The binder covered a surface of a putative phosphoglycerate mutase from Solirubrobacter made up of an exposed strand, the loops around it and the end of a helix. Predicted structures of each complex, and an assessment of their interfaces, supplied every contact and outcome below; nothing was measured.

Target sequence: MTLTPPRILLVRHGQSTYNAHGRLQGQTDTPLSDAGRAEAEALRPFLPRCEQVVTSDLQRASETAALLGYPDAHRDPRWREIDLGGWAGRMISEFDDEQQGAWRGGPLHADDGESWAQFVARVGGALDELAAAGGEWLVVCHGGAIRAALTHVTGADPQTVIGPGNTSVTVLRPPFVERYAWTPGL

Starting binder, a 68-residue minibinder: MANPTPNNPIPKKLKPGEKFSFFELEESDPDDPSIVRVDVEIQDAKGRSRLEPLGRYRLEDDKLTKID

A model of the two together, with the target as the first chain:
Amino acid sequence: MTLTPPRILLVRHGQSTYNAHGRLQGQTDTPLSDAGRAEAEALRPFLPRCEQVVTSDLQRASETAALLGYPDAHRDPRWREIDLGGWAGRMISEFDDEQQGAWRGGPLHADDGESWAQFVARVGGALDELAAAGGEWLVVCHGGAIRAALTHVTGADPQTVIGPGNTSVTVLRPPFVERYAWTPGL
Amino acid sequence: MANPTPNNPIPKKLKPGEKFSFFELEESDPDDPSIVRVDVEIQDAKGRSRLEPLGRYRLEDDKLTKID
Repeated sequence: MTLTPPRILLVRHGQSTYNAHGRLQGQTDTPLSDAGRAEAEALRPFLPRCEQVVTSDLQRASETAALLGYPDAHRDPRWREIDLGGWAGRMISEFDDEQQGAWRGGPLHADDGESWAQFVARVGGALDELAAAGGEWLVVCHGGAIRAALTHVTGADPQTVIGPGNTSVTVLRPPFVERYAWTPGL
Repeated sequence: MANPTPNNPIPKKLKPGEKFSFFELEESDPDDPSIVRVDVEIQDAKGRSRLEPLGRYRLEDDKLTKID
């Protein structure tokens, strides 16, 4: 019997309190909103039961994983959202289009944050490790991290990609993408 | 040496201001599981979405090759 190729399901955490108010988060450890918890619970029946689960170590991701049935999932900081440094907590509306590129794959970054290249490298390293281990993985992480994972696998220009919604599901079968940013129809 | 993997049917060039928001690769031939259909959702510069079929592809170990 041949080994099953790696299949990696990426879930963006449920709505956070900063998402609800239009604020940048980066690595600020914001909690889920009540709506975010409800979204995570509603997603649960649409996912297969996964034996191998990893989360970002930020609480919005680990709490989403817990609501999906994985309260003891391994936490890996390489799956954190892009580090926006001192921009974290500010309103998204305070930034012009070029500055917003900092978290959408453009050339700018916050002085004390990560560049897009640094971000893709750490997310890509984490993803390659899971793919090498093989089998099916569930990863609960962030919109930027999913965009970075897509960039790593496909080389697609991240600026041509709409960011995935809260509790969306992206399925990677490196070197292929099976599905991007799917949301249950219910 | 052969190209390591093309493997991404997402259009490399979109019209100005267009972005894609959804992608799905799905088996499309009951007699040949290597044949897949690719669909994308594209959002235009005005925020309107359309589903665009990209056609059928043969999925091989390390590449996708368009078939018609």

The binder's first strand made backbone hydrogen bonds to target Thr160, Ile162, Glu178 and Tyr180, while binder Leu59 and Leu64 rested on target Phe176. Each variant was built on, and compared with, the incumbent, the best design up to that point. Throughout, mutated residues belong to the binder and the residues they contact belong to the target.

The first mutation, Leu14 to Phe, replaced a loop residue that lay against Thr160. Under this mutation, predicted binding was better, and the variant became the incumbent. Phe14 kept that contact, and binder Leu25 gained one with target Phe176. The ring may have covered the threonine more fully, although the contacts did not establish this.

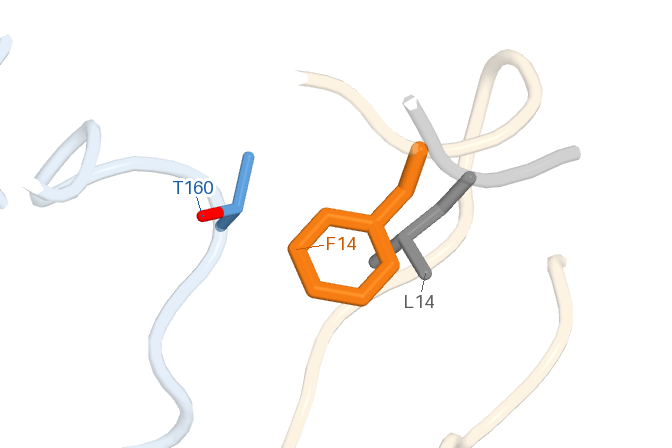
Leu14 to Phe beside target Thr160, with the old side chain gray, the new one orange and target residues blue. Only one of the repeated predictions is pictured each time, with dashes for its possible hydrogen bonds; the discussion ignores those that don't recur across predictions.

Leu64, which packed against Phe176 from the fourth strand, was changed to Tyr. Modelling indicated severely impaired binding. No reliable complex emerged, possibly because a rigid ring with a polar hydroxyl fitted poorly where leucine had sat.

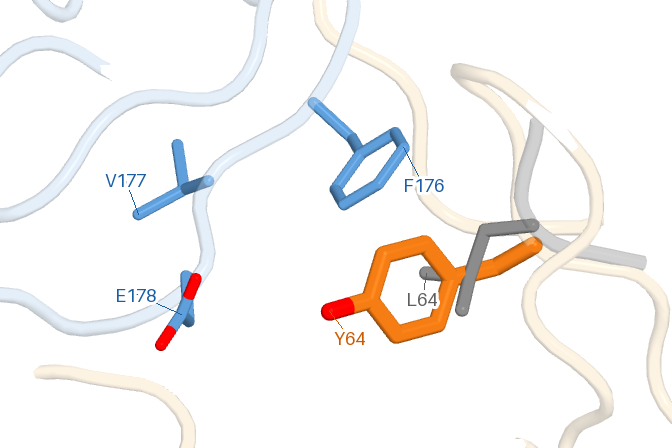
Leu64 to Tyr, overlaid on the earlier pose, with target Phe176, Val177 and Glu178.

Asn7 to Phe, Ser21 to Asp and Leu59 to Met were combined. Asn7 had grazed Pro175 and Phe176, Ser21 had contacted Ile162, and Leu59 had packed against Phe176. Were these adopted, the target would be expected to be held far more weakly. The binder's placement became uncertain. A charge beside nonpolar Ile162 was a plausible cause, but was not tested alone.

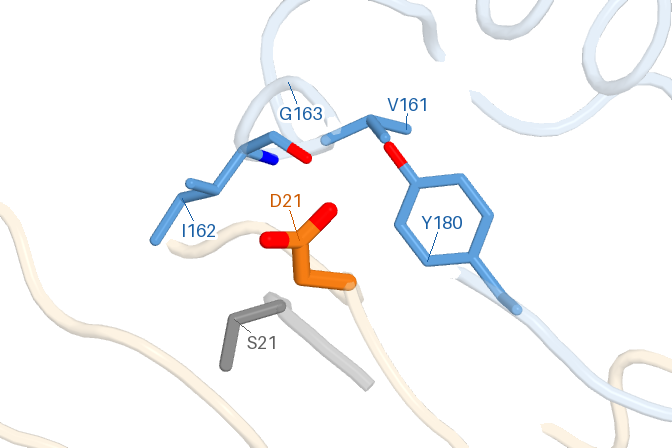
Ser21 to Asp, overlaid on the earlier pose, with target Val161, Ile162, Gly163 and Tyr180.

Another variant carried Phe22 to Ile, Leu25 to Phe and Glu60 to Ala. Phe22 had lain against Trp182, Leu25 had contacted Phe176 and hydrogen-bonded to the Glu178 backbone, and Glu60 had no steady partner. The modelled interaction lost much of its strength against the incumbent. No dependable pose was found, perhaps reflecting lost aromatic packing on Trp182 or crowding at position 25.

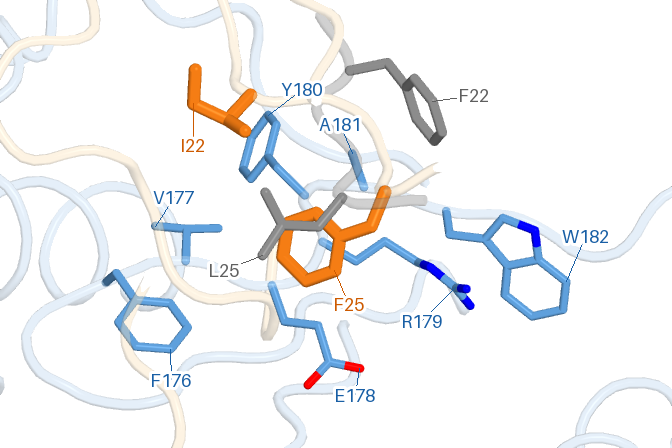
Leu25 to Phe and Phe22 to Ile, overlaid on the earlier pose, with target Phe176 through Trp182.

Lys12 to Tyr and Glu24 to Arg altered residues that only brushed the target, near Thr154 and Arg179 respectively, while Leu25 to Val shortened the side chain on Phe176 and Glu178. With these mutations, predicted binding was far worse. The complex could not be modelled with confidence. Arg24 may have been repelled by target Arg179, or valine may have lacked the necessary reach.

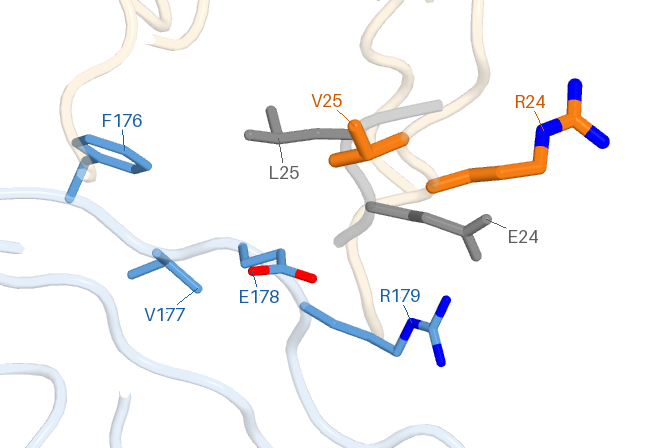
Leu25 to Val and Glu24 to Arg, overlaid on the earlier pose, with target Phe176 through Arg179.

Asn8 to Tyr, Asp61 to Thr and Lys63 to Met followed. Asn8 had hydrogen-bonded to the Thr154 backbone, the Asp61 backbone had bonded to Arg173, and Lys63 had skimmed Phe176. The model reported impaired binding. Tyr8 packed against Thr154, Ala156 and Val177, but those hydrogen bonds disappeared, as did packing by binder Phe14, Phe20 and Leu25 on target Thr160, Leu150 and Phe176, respectively. The new contacts apparently did not offset the losses.

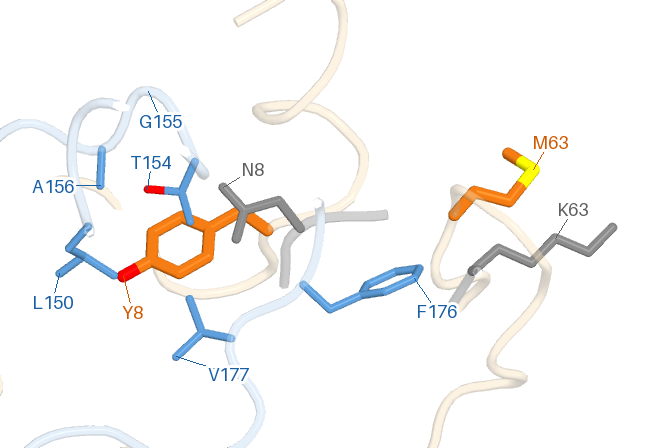
Asn8 to Tyr and Lys63 to Met, with target Leu150, Thr154, Ala156, Phe176 and Val177.

Ile10 to Phe, Lys19 to Arg and Phe20 to Ile were introduced together. Ile10 had touched Val177, and Lys19 had lain on Thr160 and Ile162, near the like charge of Arg104. Phe20 had packed against Leu150, Val161 and Tyr180. With this set, the target was predicted to be held more tightly, and the variant became the incumbent.

Phe10 spread across Leu150, Thr154, Ala156 and Val177, while binder Asn8 stopped packing on Thr154. Ile20 gave up the old ring's packing but kept the backbone bonds to Thr160 and Ile162, and Arg19 behaved much as lysine had. The hydrophobic patch around Leu150 thus seemed better filled from position 10, although no mutation was isolated.

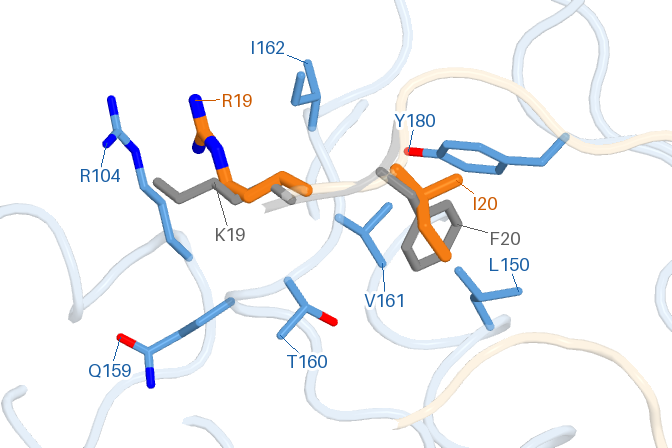
Phe20 to Ile and Lys19 to Arg, with target Arg104, Leu150, Gln159 through Ile162, and Tyr180.

Arg19 to Lys, at the Thr160 and Ile162 contact, was combined with Phe23 to Pro and Glu24 to Gly. Phe23 had packed on Val177 and paired with the Tyr180 backbone; Glu24 had only brushed Glu178 and Arg179. The computed interaction was much weaker than the incumbent's. No credible pose remained. Lysine had been tolerated earlier, so suspicion fell on proline, which lacks the amide hydrogen used in strand pairing.

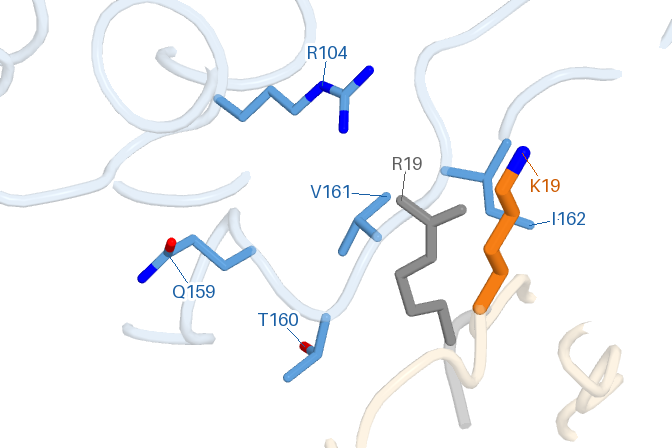
Arg19 to Lys, overlaid on the earlier pose, with target Arg104 and Gln159 through Ile162.

Ile20, whose backbone bonded to Thr160 and Ile162, was changed to Ala alone. Under this mutation, predicted binding was far worse. The model could not place the binder reliably. Alanine can form the same backbone bonds, so the bulk of Phe or Ile probably helped to support the strand or the binder's fold.

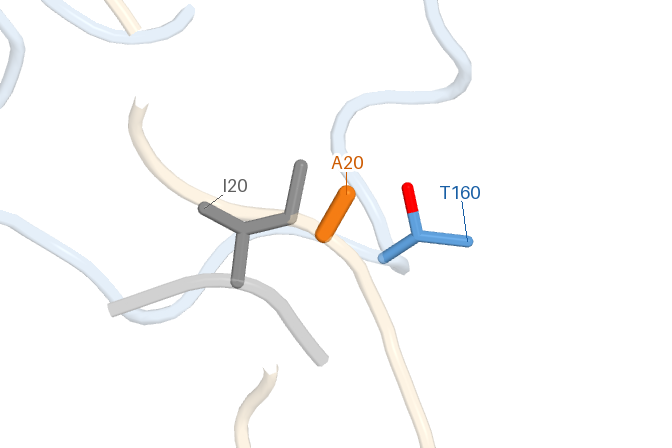
Ile20 to Ala, overlaid on the earlier pose, with target Thr160.

Pro6 to Lys and Leu51 to Gln, at positions without steady target contact, accompanied Glu24 to Gly at the fringe of Glu178 and Arg179. Modelling showed essentially unaltered binding, and the incumbent was retained. The new residues remained peripheral. Binder Leu25 and Glu26 gained a hydrogen bond and a salt bridge, respectively, with target Arg179, and binder Asp62 met target Pro5, without evident benefit.

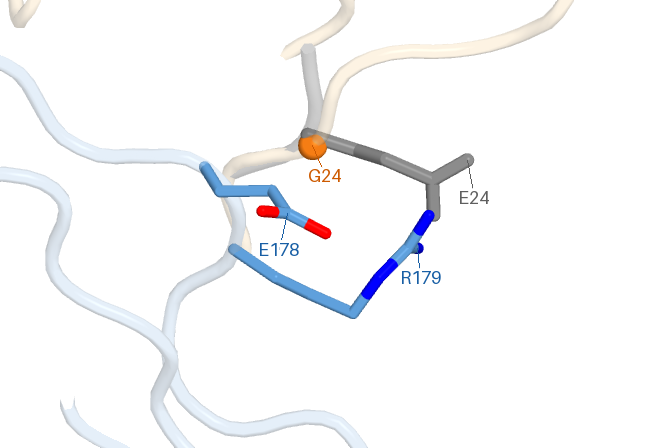
Glu24 to Gly, one of the combined mutations, with target Glu178 and Arg179.

Glu24 to Gly was then tested alone, removing the side chain that skirted Glu178 and Arg179. Were it adopted, the target would be expected to be held about equally tightly, so the incumbent stood. Gly24 also made only marginal contact. The salt bridge from Glu24 to Arg179 in the starting design had already faded, which probably left little to lose.

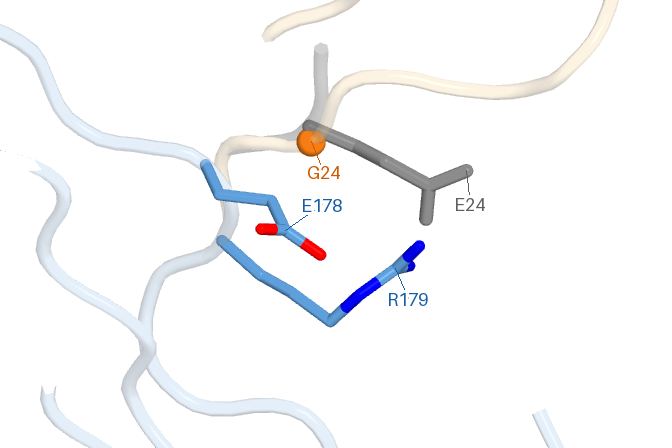
Glu24 to Gly alone, with target Glu178 and Arg179.

Leu64, still against Phe176, was changed to Trp. The modelled interaction lost strength against the incumbent. Trp64 kept the contact, and binder Pro4 reached target Thr154, so the contacts did not explain the decline. With the tyrosine result, this suggested that leucine suited the site better than an aromatic ring.

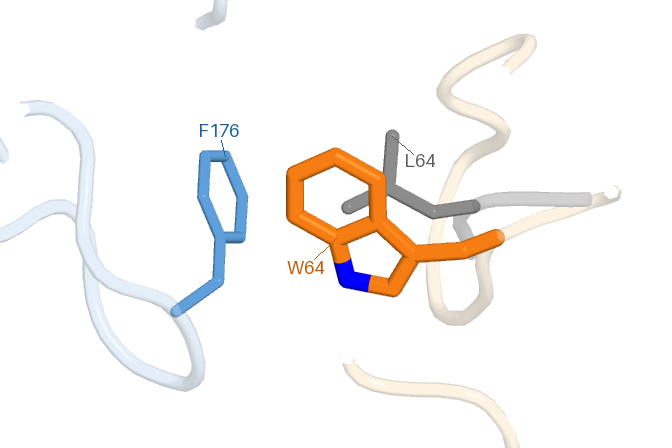
Leu64 to Trp, with target Phe176.

Phe14 to Leu restored the original residue at the Thr160 contact, together with Glu24 to Gly beside Glu178 and Arg179, and Asp39 to Ile, which had no steady partner. With these mutations, predicted binding was better, and the variant became the incumbent.

Leu14 and Gly24 made only glancing contact, and Ile39 made no steady contact. The gains lay elsewhere: the backbones of binder Glu60 and Asp61 bonded to target Arg173, and binder Asp62 packed on target Pro5. Isoleucine favors strands and may have steadied the binder's second strand, but its contribution was not isolated. Phe14 was evidently dispensable in this background.

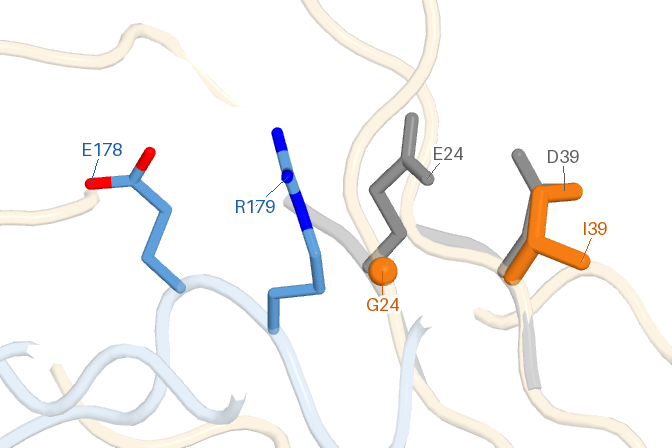
Glu24 to Gly and Asp39 to Ile, with target Glu178 and Arg179.

Lys13 to Pro, Glu18 to Asp and Ile20 to Ala came next. Lys13 had no steady partner, Glu18 had grazed Thr160, and Ile20 had paired with the Thr160 and Ile162 backbone. The model indicated severely impaired binding. No trustworthy pose was obtained, as with Ala20 alone, so that mutation was probably sufficient.

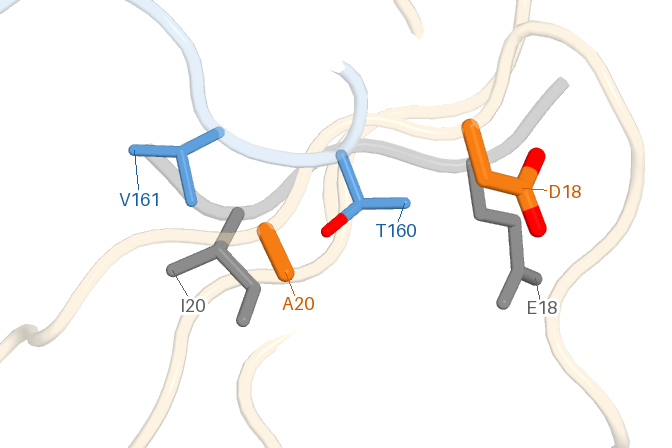
Ile20 to Ala and Glu18 to Asp, overlaid on the earlier pose, with target Thr160 and Val161.

Ser21, which lay against Ile162, was changed to Gln. With this mutation, the target was predicted to be held about as tightly, and it was not carried forward. Gln21 kept the same contact, suggesting room for a longer, uncharged polar side chain but no advantage from it.

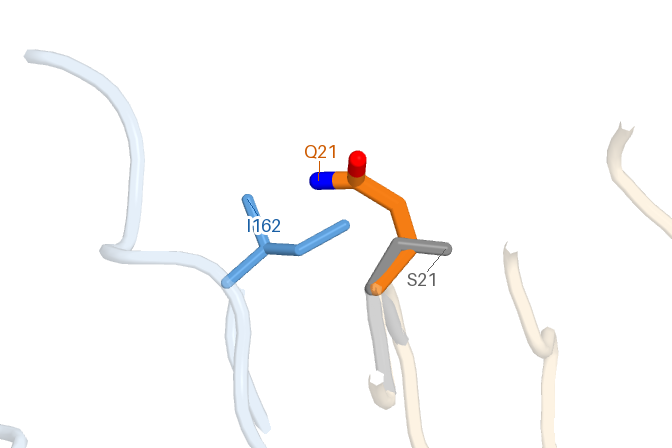
Ser21 to Gln, with target Ile162.

Asn8 to Ser, Phe10 to Glu and Gly24 to Asn were combined. Asn8 now bonded to the Pro175 backbone and touched Phe176, Phe10 covered Leu150, Thr154, Ala156, Val161 and Val177, and Gly24 bordered Glu178 and Arg179. The computed interaction fell far below the incumbent's in strength. The pose was no longer well defined, most plausibly because a carboxylate had replaced the ring in a hydrophobic patch.

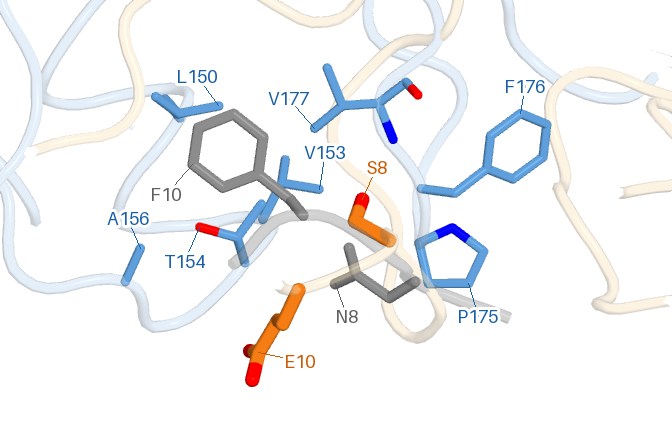
Phe10 to Glu and Asn8 to Ser, overlaid on the earlier pose, with target Leu150, Val153, Thr154, Ala156 and Pro175 through Val177.

Glu18 to Asp and Lys63 to Pro altered light contacts with Thr160 and Phe176, respectively, while Phe23 to Tyr added a hydroxyl to the ring on Val177 and Glu178. Under these mutations, predicted binding was far worse. Tyr23 kept its packing and its backbone bond to Tyr180, but Pro63 had no steady contact, and binder residues 60 to 62 lost target Arg173 and Pro5. Proline may have distorted the adjoining turn, though the other mutations could not be excluded.

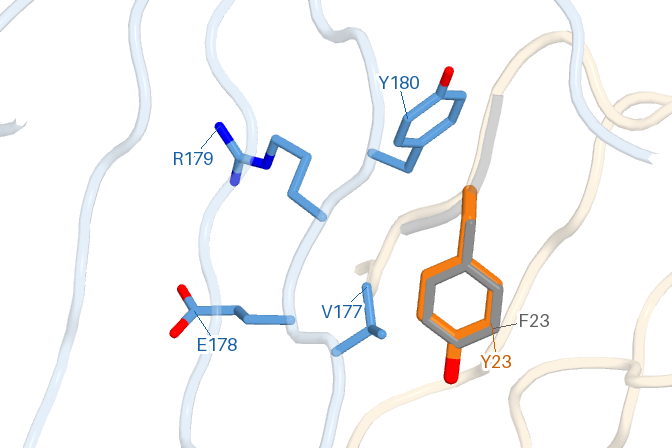
Phe23 to Tyr, with target Val177 through Tyr180.

Asn8 to Leu, Ser21 to Val and Phe22 to Leu replaced residues contacting Pro175 and Phe176, Ile162, and Trp182, respectively. Modelling gave greatly impaired binding. The binder had no reliable placement. Leucine could supply neither the side-chain hydrogen bond of Asn8 nor the aromatic face of Phe22, and either loss may have mattered.

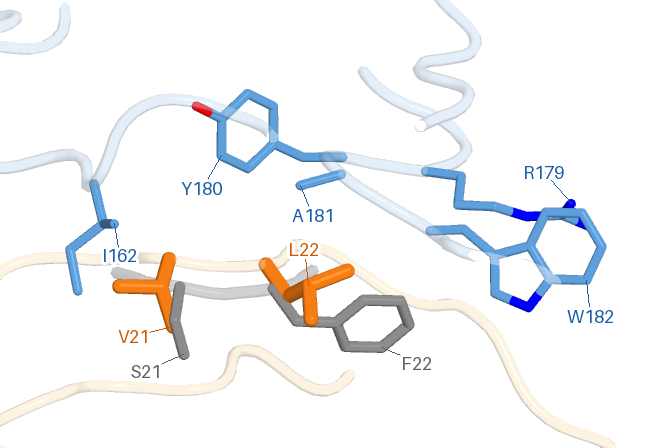
Phe22 to Leu and Ser21 to Val, overlaid on the earlier pose, with target Ile162 and Arg179 through Trp182.

The best design overall differed from the start by Ile10 to Phe, Lys19 to Arg, Phe20 to Ile, Glu24 to Gly and Asp39 to Ile. Its interface was modelled with confidence, and its predicted binding was far better than that of the starting binder.

Final binder: MANPTPNNPFPKKLKPGERISFFGLEESDPDDPSIVRVIVEIQDAKGRSRLEPLGRYRLEDDKLTKID

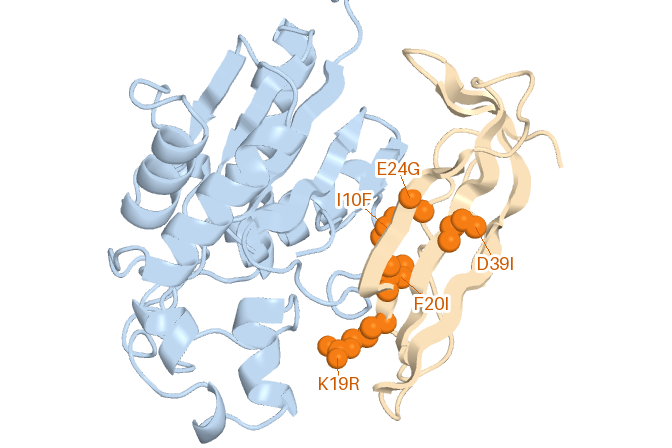
The final complex, with the target pale blue, the binder pale orange and side chains differing from the start as orange spheres.

The predictions favored a binder strand paired with the backbone of target Thr160, Ile162 and Tyr180, with a bulky hydrophobic residue at binder position 20. They favored Phe10 on the patch around target Leu150 and Val177, Phe22 on target Trp182, and Phe23 and Leu25 along the target strand. Target Phe176 was best met by Leu59 and Leu64, with Asn8 bonding to the adjacent Pro175 backbone and the binder's turn at 60 to 62 reaching target Arg173 and Pro5. Binder position 21 accepted Ser or Gln, and position 24 needed no side chain.

The clearest mutations to avoid were Ala at binder position 20 and Tyr or Trp at 64. On evidence from combined mutations only, the predictions also disfavored acidic residues at 10 or 21, proline at 23 or 63, and aliphatic replacements for Phe22.